# Reshaping a nanobody against an Asgard BFN domain

The target is a BFN domain-containing protein from the Asgard group, possibly just one domain of it: MKPLLDYDFEVGPVVIDKEGATSAIILHLTPGEPVVFPAEFVADIGEKAGLVVMHHKDRVVKIFPVANEDIYLLRIEISDLSRNFLKQLNFAFNDAKLSDIIFTTGVCLRGERCYYECYFIPDQLVVTLNELEDSLKKIPGVSRVVLKKVS

The starting nanobody is: QVQLVESGGGSVQAGGSLRLSCAASGNTSILKEMGWFRQGPGKEREGVASIVIGSGRTYYTDSVKGRFTISQDNAKNTIYLQMNSLKPEDTAMYFCAGSDLPLGPFQRARLFDYWGRGTQVTVSS

This is the structural model for those sequences.
């Protein structure tokens, strides 16, 4: 079983390198207006749905093609980031078999307040979502747990 | 016990390159993540780059992305930091660090268990 923090991957689509490593366009972004991607971009992805994540710190929008739309956000607000906390967090994820993670990130604000977030598919969990949430809340150093389905 | 020994520091002009090495010895099987920190004059020690041992997942601070590359040679228990397009603000003492726990996005000095003595990198304009 991989440690929890070995799952801190940005997972994106496999790029098919036909004539180059990338393709690019310029799209104009107007609030409230739809953004339309070229049909060939969408066709090459091969999935009908995507998890769209706004990464606020970097001001980047990421799109993760998904076959399974049953996706949850787990956000853990950490008041005391320590090695012992990370060991307990790693154990809780492994114990619950939380392994199907699409995207994860973390940020620490001034002082010792940190956030860990992941977007995951719960199909492989061996506990209920409520049981997962309750176990995470018991870890010393956790100030809040948010667990909600992405809509 | 784990010991970490850095090498490869020195002086270069802006735009130049350096490659740092960190060799681990002792009970190296306990190391789950290794990385580089740096401390400039009058500044706090900050994370630069790290690598999860085995999987090879890497993390970089924003100011070095695209310029620095961390890599590992597990057969030699060694990590490397290739530093390209060096700037005067990269001037610092660079420290190798190790952890018996993967730290993910949390590259905080307090979370690392093992430290080298550091190697000086000086970038002149």
């Amino acid at each position: 079983m991989k440690p929890l923090l070995d799952y801190d991957f940005e997972v994106g689509p496999v790029v098919i390198d036909k004539e180059g490593a990338t393709s690019a366009i310029i799209l104009h972004l107007t609030p409230g207006e739809p953004v339309v991607f070229p049909a060939e971009f969408v066709a090459d992805i091969g999935e009908k749905a995507g998890l769209v994540v706004m990464h606020h710190k970097d001001r980047v929008v990421k799109i993760f093609p998904v076959a399974n739309e049953d996706i949850y956000l787990l956000r853990i607000e950490i008041s005391d980031l320590s090695r012992n906390f990370l060991k307990q967090l790693n154990f809780a994820f492994n114990d619950a078999k939380l392994s199907d993670i699409i995207f994860t990130t973390g940020v620490c604000l001034r002082g010792e307040r940190c956030y860990y977030e992941c977007y995951f598919i719960p199909d492989q969990l061996v506990v209920t979502l409520n049981e997962l949430e309750d176990s995470l809340k018991k870890i010393p150093g956790v100030s809040r747990v948010v667990l909600k389905k992405v809509s | 016990q784990v010991q970490l020994v850095e090498s490869g520091g020195g002086s270069v002009q802006a735009g130049g390159s350096l490659r740092l090495s960190c060799a681990a010895s002792g009970n190296t099987s306990i190391l789950k993540e290794m990385g580089w920190f740096r401390q400039g004059p009058g500044k706090e020690r900050e994370g630069v780059a790290s690598i999860v041992i085995g999987s090879g997942r890497t993390y970089y601070t924003d100011s070095v992305k695209g310029r620095f590359t961390i890599s590992q040679d597990n057969a030699k228990n060694t990590i490397y930091l290739q530093m390209n397009s060096l700037k005067p603000e990269d001037t610092a003492m660079y420290f190798c660090a190790g952890s018996d726990l993967p730290l993910g996005p949390f590259q905080r000095a307090r979370l690392f268990d093992y430290w080298g003595r550091g190697t000086q990198v000086t970038v002149s304009s």

The site combines a helix (target R83, L86, K87, N90), strands (I78, T104 to C108, C114 to Y116) and loop residues such as L81. The nanobody, numbered sequentially, meets it mainly through CDR3. All structures, and all verdicts on binding, are computed rather than measured. Each design adds swaps to the template, the best design so far.

## G104F and F106L

In the binder's CDR3, G104 has no steady contact, while F106 nestles among target I78, L81, L86, G106, C108 and C114 to Y116. Where does this design stand against the template?

Behind it in predicted binding, with no reliable placement. Leucine may underfill the pocket, or phenylalanine may hinder a turn that glycine allows.

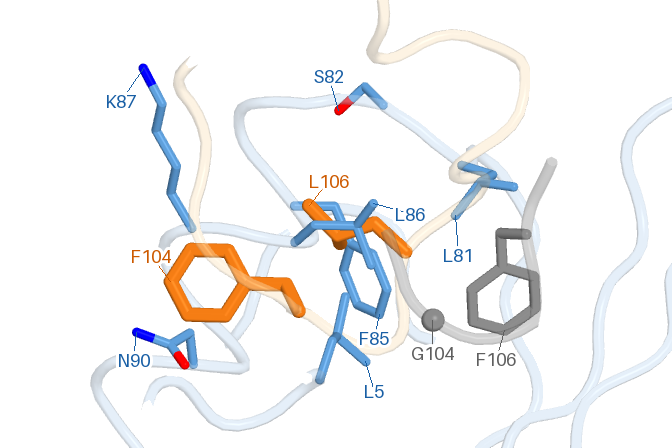
G104F and F106L on the template's pose near target L81, F85 and L86, with old side chains gray, new ones orange and target residues blue. Each close-up shows one of several predicted models, with close polar atoms joined by dashes; the text counts only contacts that most of the models share.

## L101I and P105S

Binder L101 rests against target R83, L86 and K87, and P105 against T105 and G106. Will these CDR3 swaps strengthen binding?

No, weaker binding is predicted, and the pose is uncertain. Isoleucine's earlier branch or serine's flexibility could disturb the loop.

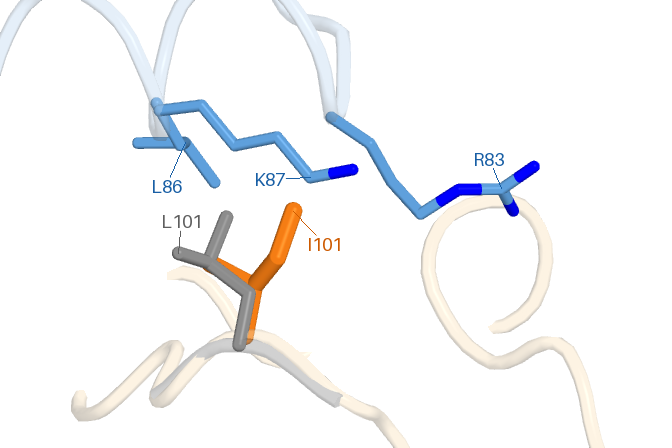
L101I on the template's pose, near target R83, L86 and K87.

## V52I

Binder V52, in CDR2, has no lasting target contact. What's the likely effect of V52I?

Likely no real change in predicted binding, so the template stays. Binder R108 now touches target C108, but I52 itself still engages nothing.

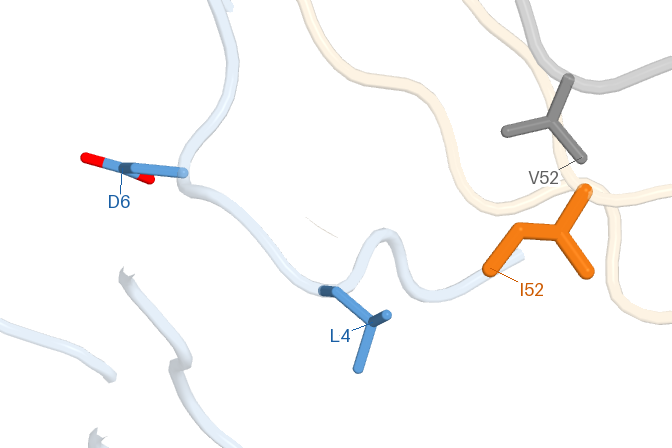
V52I, with target L4 and D6.

## P105I

Binder P105 lies against target T105 and G106. How does isoleucine here compare?

It trails in predicted binding and finds no dependable pose. Proline's compact, rigid ring probably suits this strand and shapes the loop.

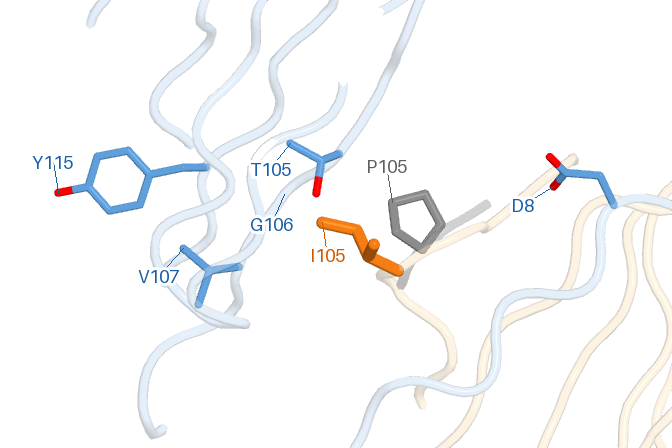
P105I, with target T105, G106 and V107.

## Y59F and P102N

Neither binder Y59 (CDR2) nor P102 (CDR3) holds a steady contact. Will these swaps tighten binding?

Yes, by prediction, and this becomes the template. F59 meets target T104, and N102 makes a backbone hydrogen bond to N90. Binder R108 gains a salt bridge with target E112, while L101 leaves L86. A less polar ring and a freer backbone may both contribute.

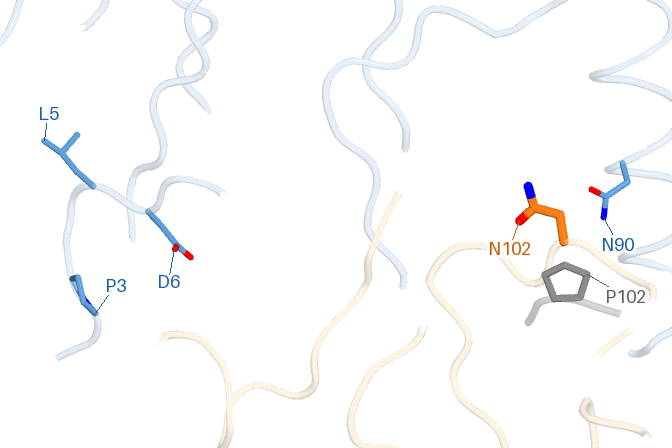
P102N, with target L5, D6 and N90.

## S99N, D100A, R108G and L111N

Binder S99 grazes target R83, D100 pairs with R83, and R108 with E112. Binder L111 contacts L81, R83 and L86, with a backbone hydrogen bond to R83. What should we expect?

A large predicted loss, with no settled pose. Removing two salt bridges and a hydrophobic contact together may be too much.

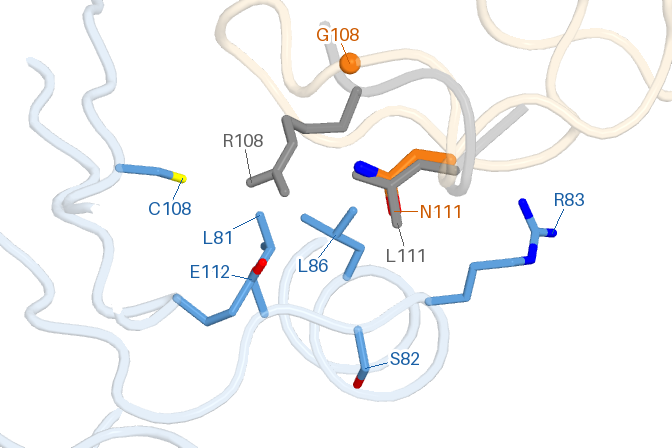
L111N and R108G on the template's pose, near target R83, L86 and E112.

## P105T and R108F

Binder P105 touches target T105, G106 and Y116, and R108 pairs with E112. Where does this design land?

Far behind in predicted binding, without a trustworthy placement. Losing proline is a plausible cause, given P105I, though phenylalanine may share the blame.

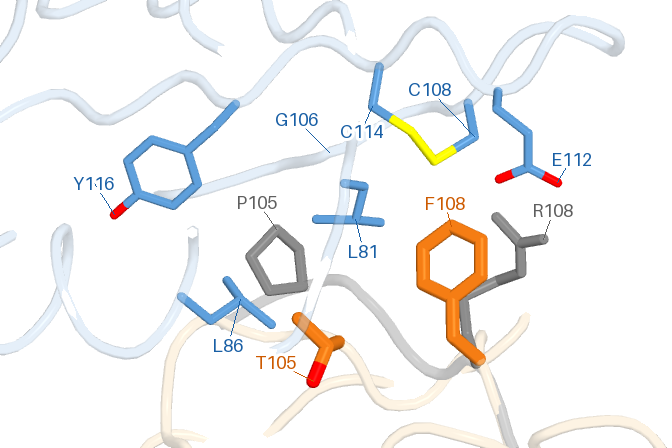
P105T and R108F on the template's pose, near target G106, C108 and E112.

## R110Y

Binder R110 hydrogen-bonds to the backbone of target L81 and forms a salt bridge with E112. Will tyrosine engage more strongly?

No, far less strongly by prediction, and the pose is unresolved. Tyrosine cannot keep the salt bridge, which may matter in this template.

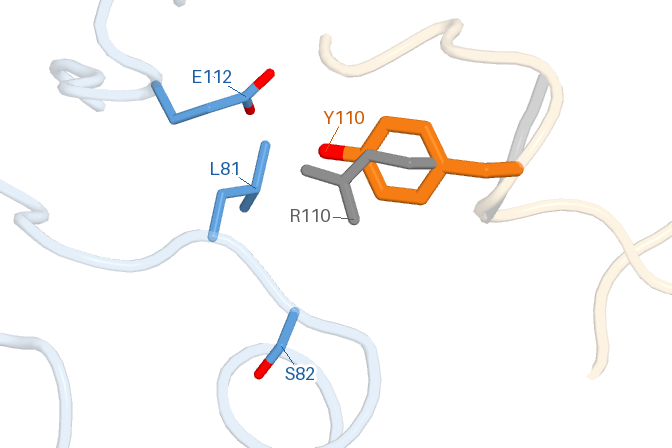
R110Y on the template's pose, near target L81, S82 and E112.

## R57K, D100E, F106I and R110K

Binder R57 (CDR2) touches target I101, D100 pairs with R83, F106 fills the pocket by I78, and R110 holds L81 and E112. What's the likely effect?

Predicted binding drops steeply, and no convincing complex emerges. Every charge is preserved, so altered reach or shape is the likelier cause.

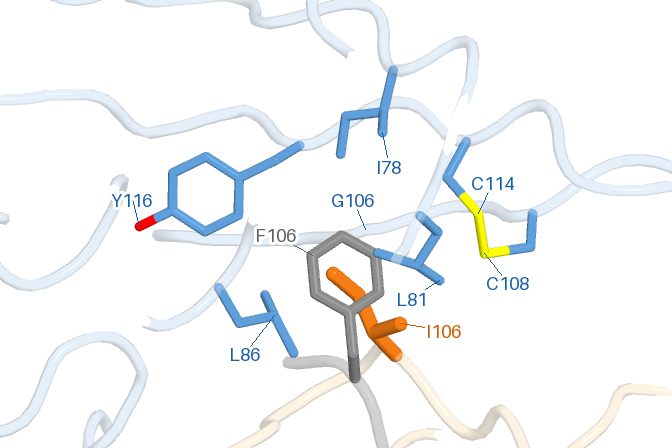
F106I, with target I78, L81, C108 and Y116.

## F59Y, L101N, N102I and F106L

Binder F59 touches target T104, L101 touches R83 and K87, N102 bonds to N90, and F106 occupies its pocket. How does this design compare?

Far behind in predicted binding, with its position unclear. L101N removes a greasy contact and F106L an aromatic one, but no swap can be singled out.

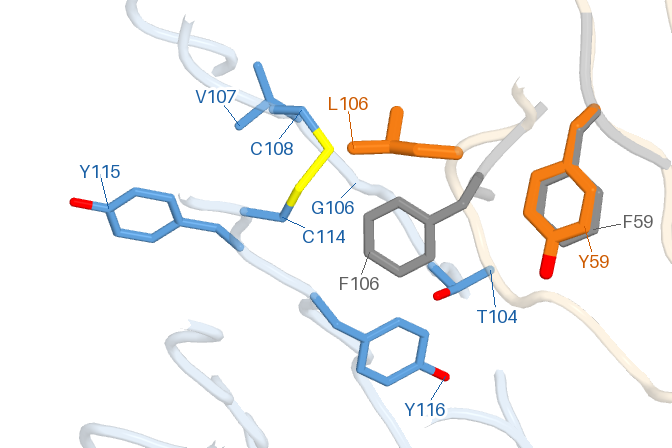
F106L and F59Y on the template's pose, near target T104, C108 and Y116.

## R108Y

Binder R108 forms a salt bridge with target E112. Will tyrosine give a firmer hold?

Yes, stronger binding is predicted, and Y108 joins the template. It lies against target L81 and C108 and hydrogen-bonds to the C108 backbone. The pose shifts, with binder F106 losing C114 and R110 losing E112. Packing plus a hydrogen bond apparently outweighs the charge pairs; R108F lacked the hydroxyl, but also came with P105T.

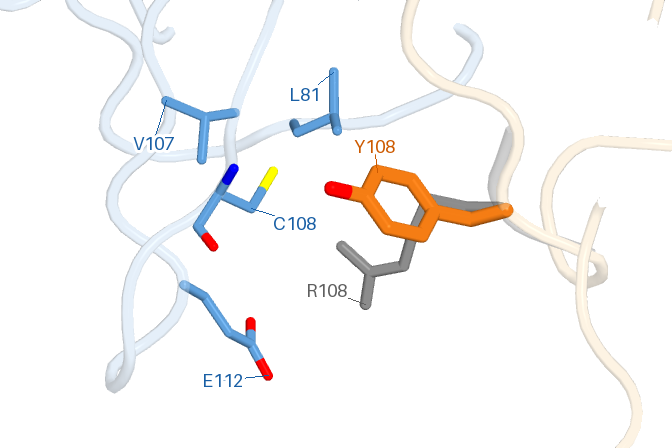
R108Y, with target L81, C108 and E112.

## D113L

Binder D113 pairs with target R83. What is leucine likely to do?

It likely causes a large loss of binding, leaving no credible pose. This template seems to depend on the salt bridge.

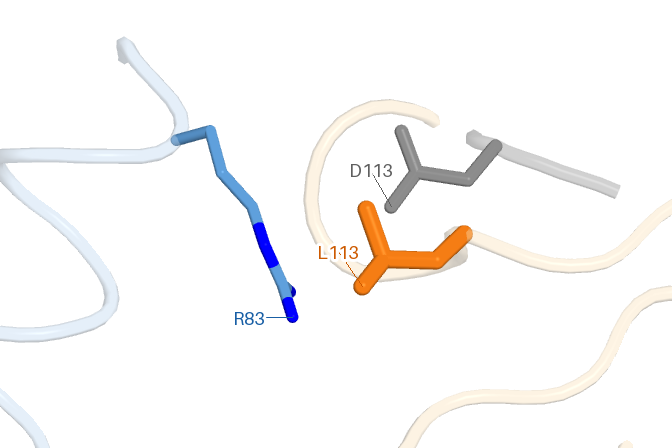
D113L, with target R83.

## R110Y with Y108 present

Binder R110 now only hydrogen-bonds to the target's L81 backbone. Where does tyrosine leave the design?

Far behind in predicted binding, again without a reliable placement. The E112 salt bridge is already gone, so it cannot explain this result.

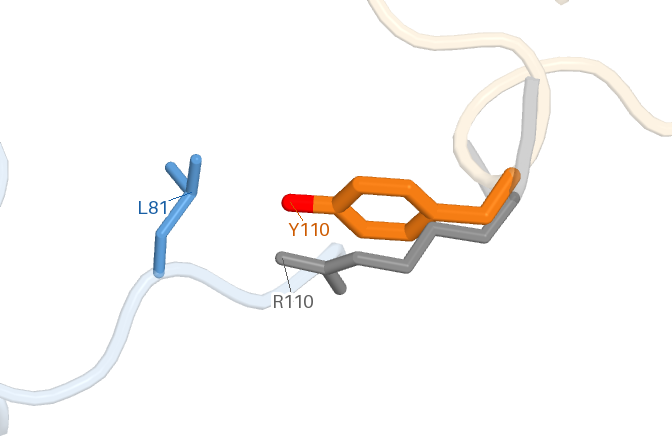
R110Y on the template's pose, near target L81.

## V52I, Q107I, R110Y and D113L

Binder V52 and Q107 (CDR3) lack steady contacts, R110 bonds to the target's L81 backbone, and D113 pairs with R83. Will this combination bind more strongly?

Yes, far more strongly by prediction, and all four enter the template. Y110 keeps the L81 hydrogen bond, L113 leans on R83, and binder L103 regains target L86. I52 and I107 make no steady contact.

R110Y and D113L each fare badly alone, and the contacts do not explain the reversal. The swaps may reshape CDR3 together, but none can take the credit.

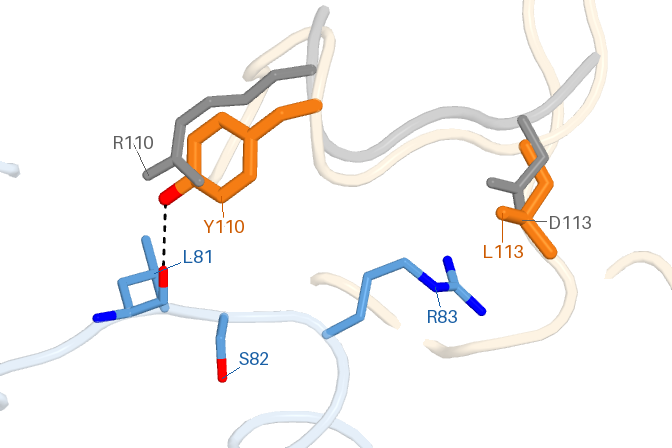
R110Y and D113L, with target L81, S82 and R83.

## G54L and L103D

Binder G54 (CDR2) has no steady contact, and L103 rests on target L86. What's the likely result?

A large predicted loss, with no clear pose. A charge probably sits poorly against leucine, though replacing glycine could also strain CDR2.

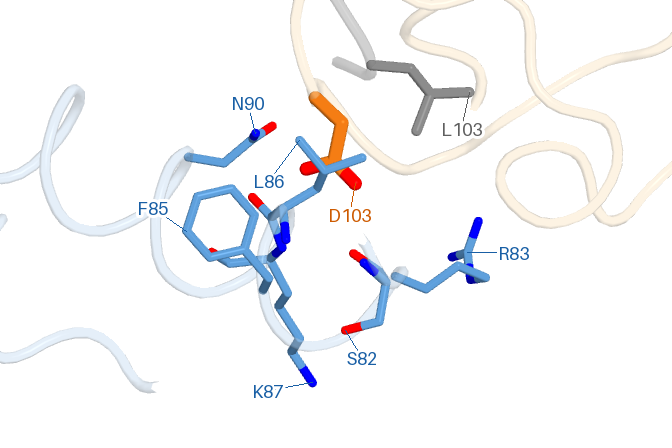
L103D on the template's pose, near target F85, L86 and K87.

## F59G and F106L

Binder F59 touches target T104, and F106 contacts I78, L81, G106, C108 and Y116. Where does this design stand?

Far behind in predicted binding, and it cannot be placed with confidence. Removing both rings probably leaves gaps against the strands.

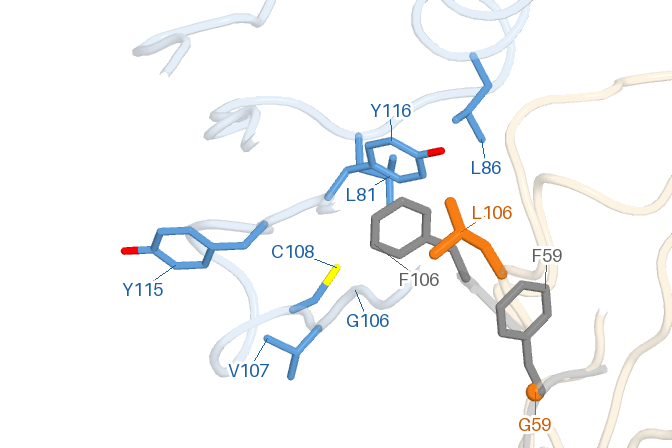
F106L and F59G on the template's pose, near target L81, C108 and Y116.

## The resulting nanobody

The best design carries V52I, Y59F, P102N, Q107I, R108Y, R110Y and D113L. It is predicted to bind far better than the start, with a confidently modelled interface.

Its sequence is: QVQLVESGGGSVQAGGSLRLSCAASGNTSILKEMGWFRQGPGKEREGVASIIIGSGRTFYTDSVKGRFTISQDNAKNTIYLQMNSLKPEDTAMYFCAGSDLNLGPFIYAYLFLYWGRGTQVTVSS

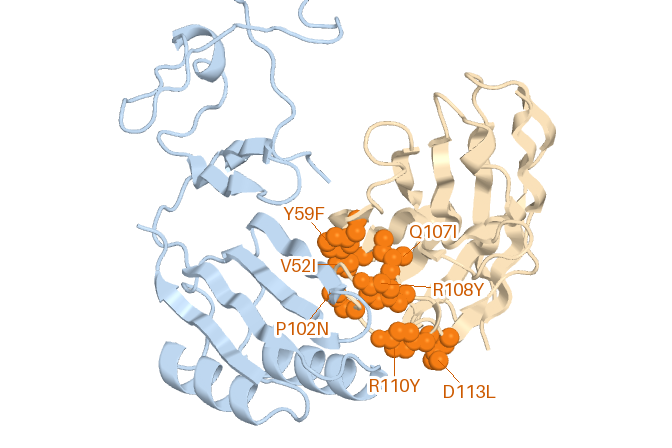
The final complex, with the target pale blue, the binder pale orange and changed side chains as orange spheres.

## What this target wants

The predictions favor a largely hydrophobic CDR3. Along the target's strands, that means proline at binder 105, phenylalanine in the pocket at 106, and tyrosine at 108 against L81 and C108. Binder F59 adds contact with target T104.

On the helix, they favor leucines at binder 101, 103 and 111 against target R83, L86 and K87, with D100 pairing with R83 and N102 bonding to N90. At the edge, binder R57 holds target I101, while framework D62 and K65 pair with target K57 and D58.

The predictions argue against replacing P105. Designs that shrink F106 or make those leucines polar also lose, though always alongside other swaps. Y110 and L113 are favored only in combination with each other, I52 and I107, so avoid introducing either alone.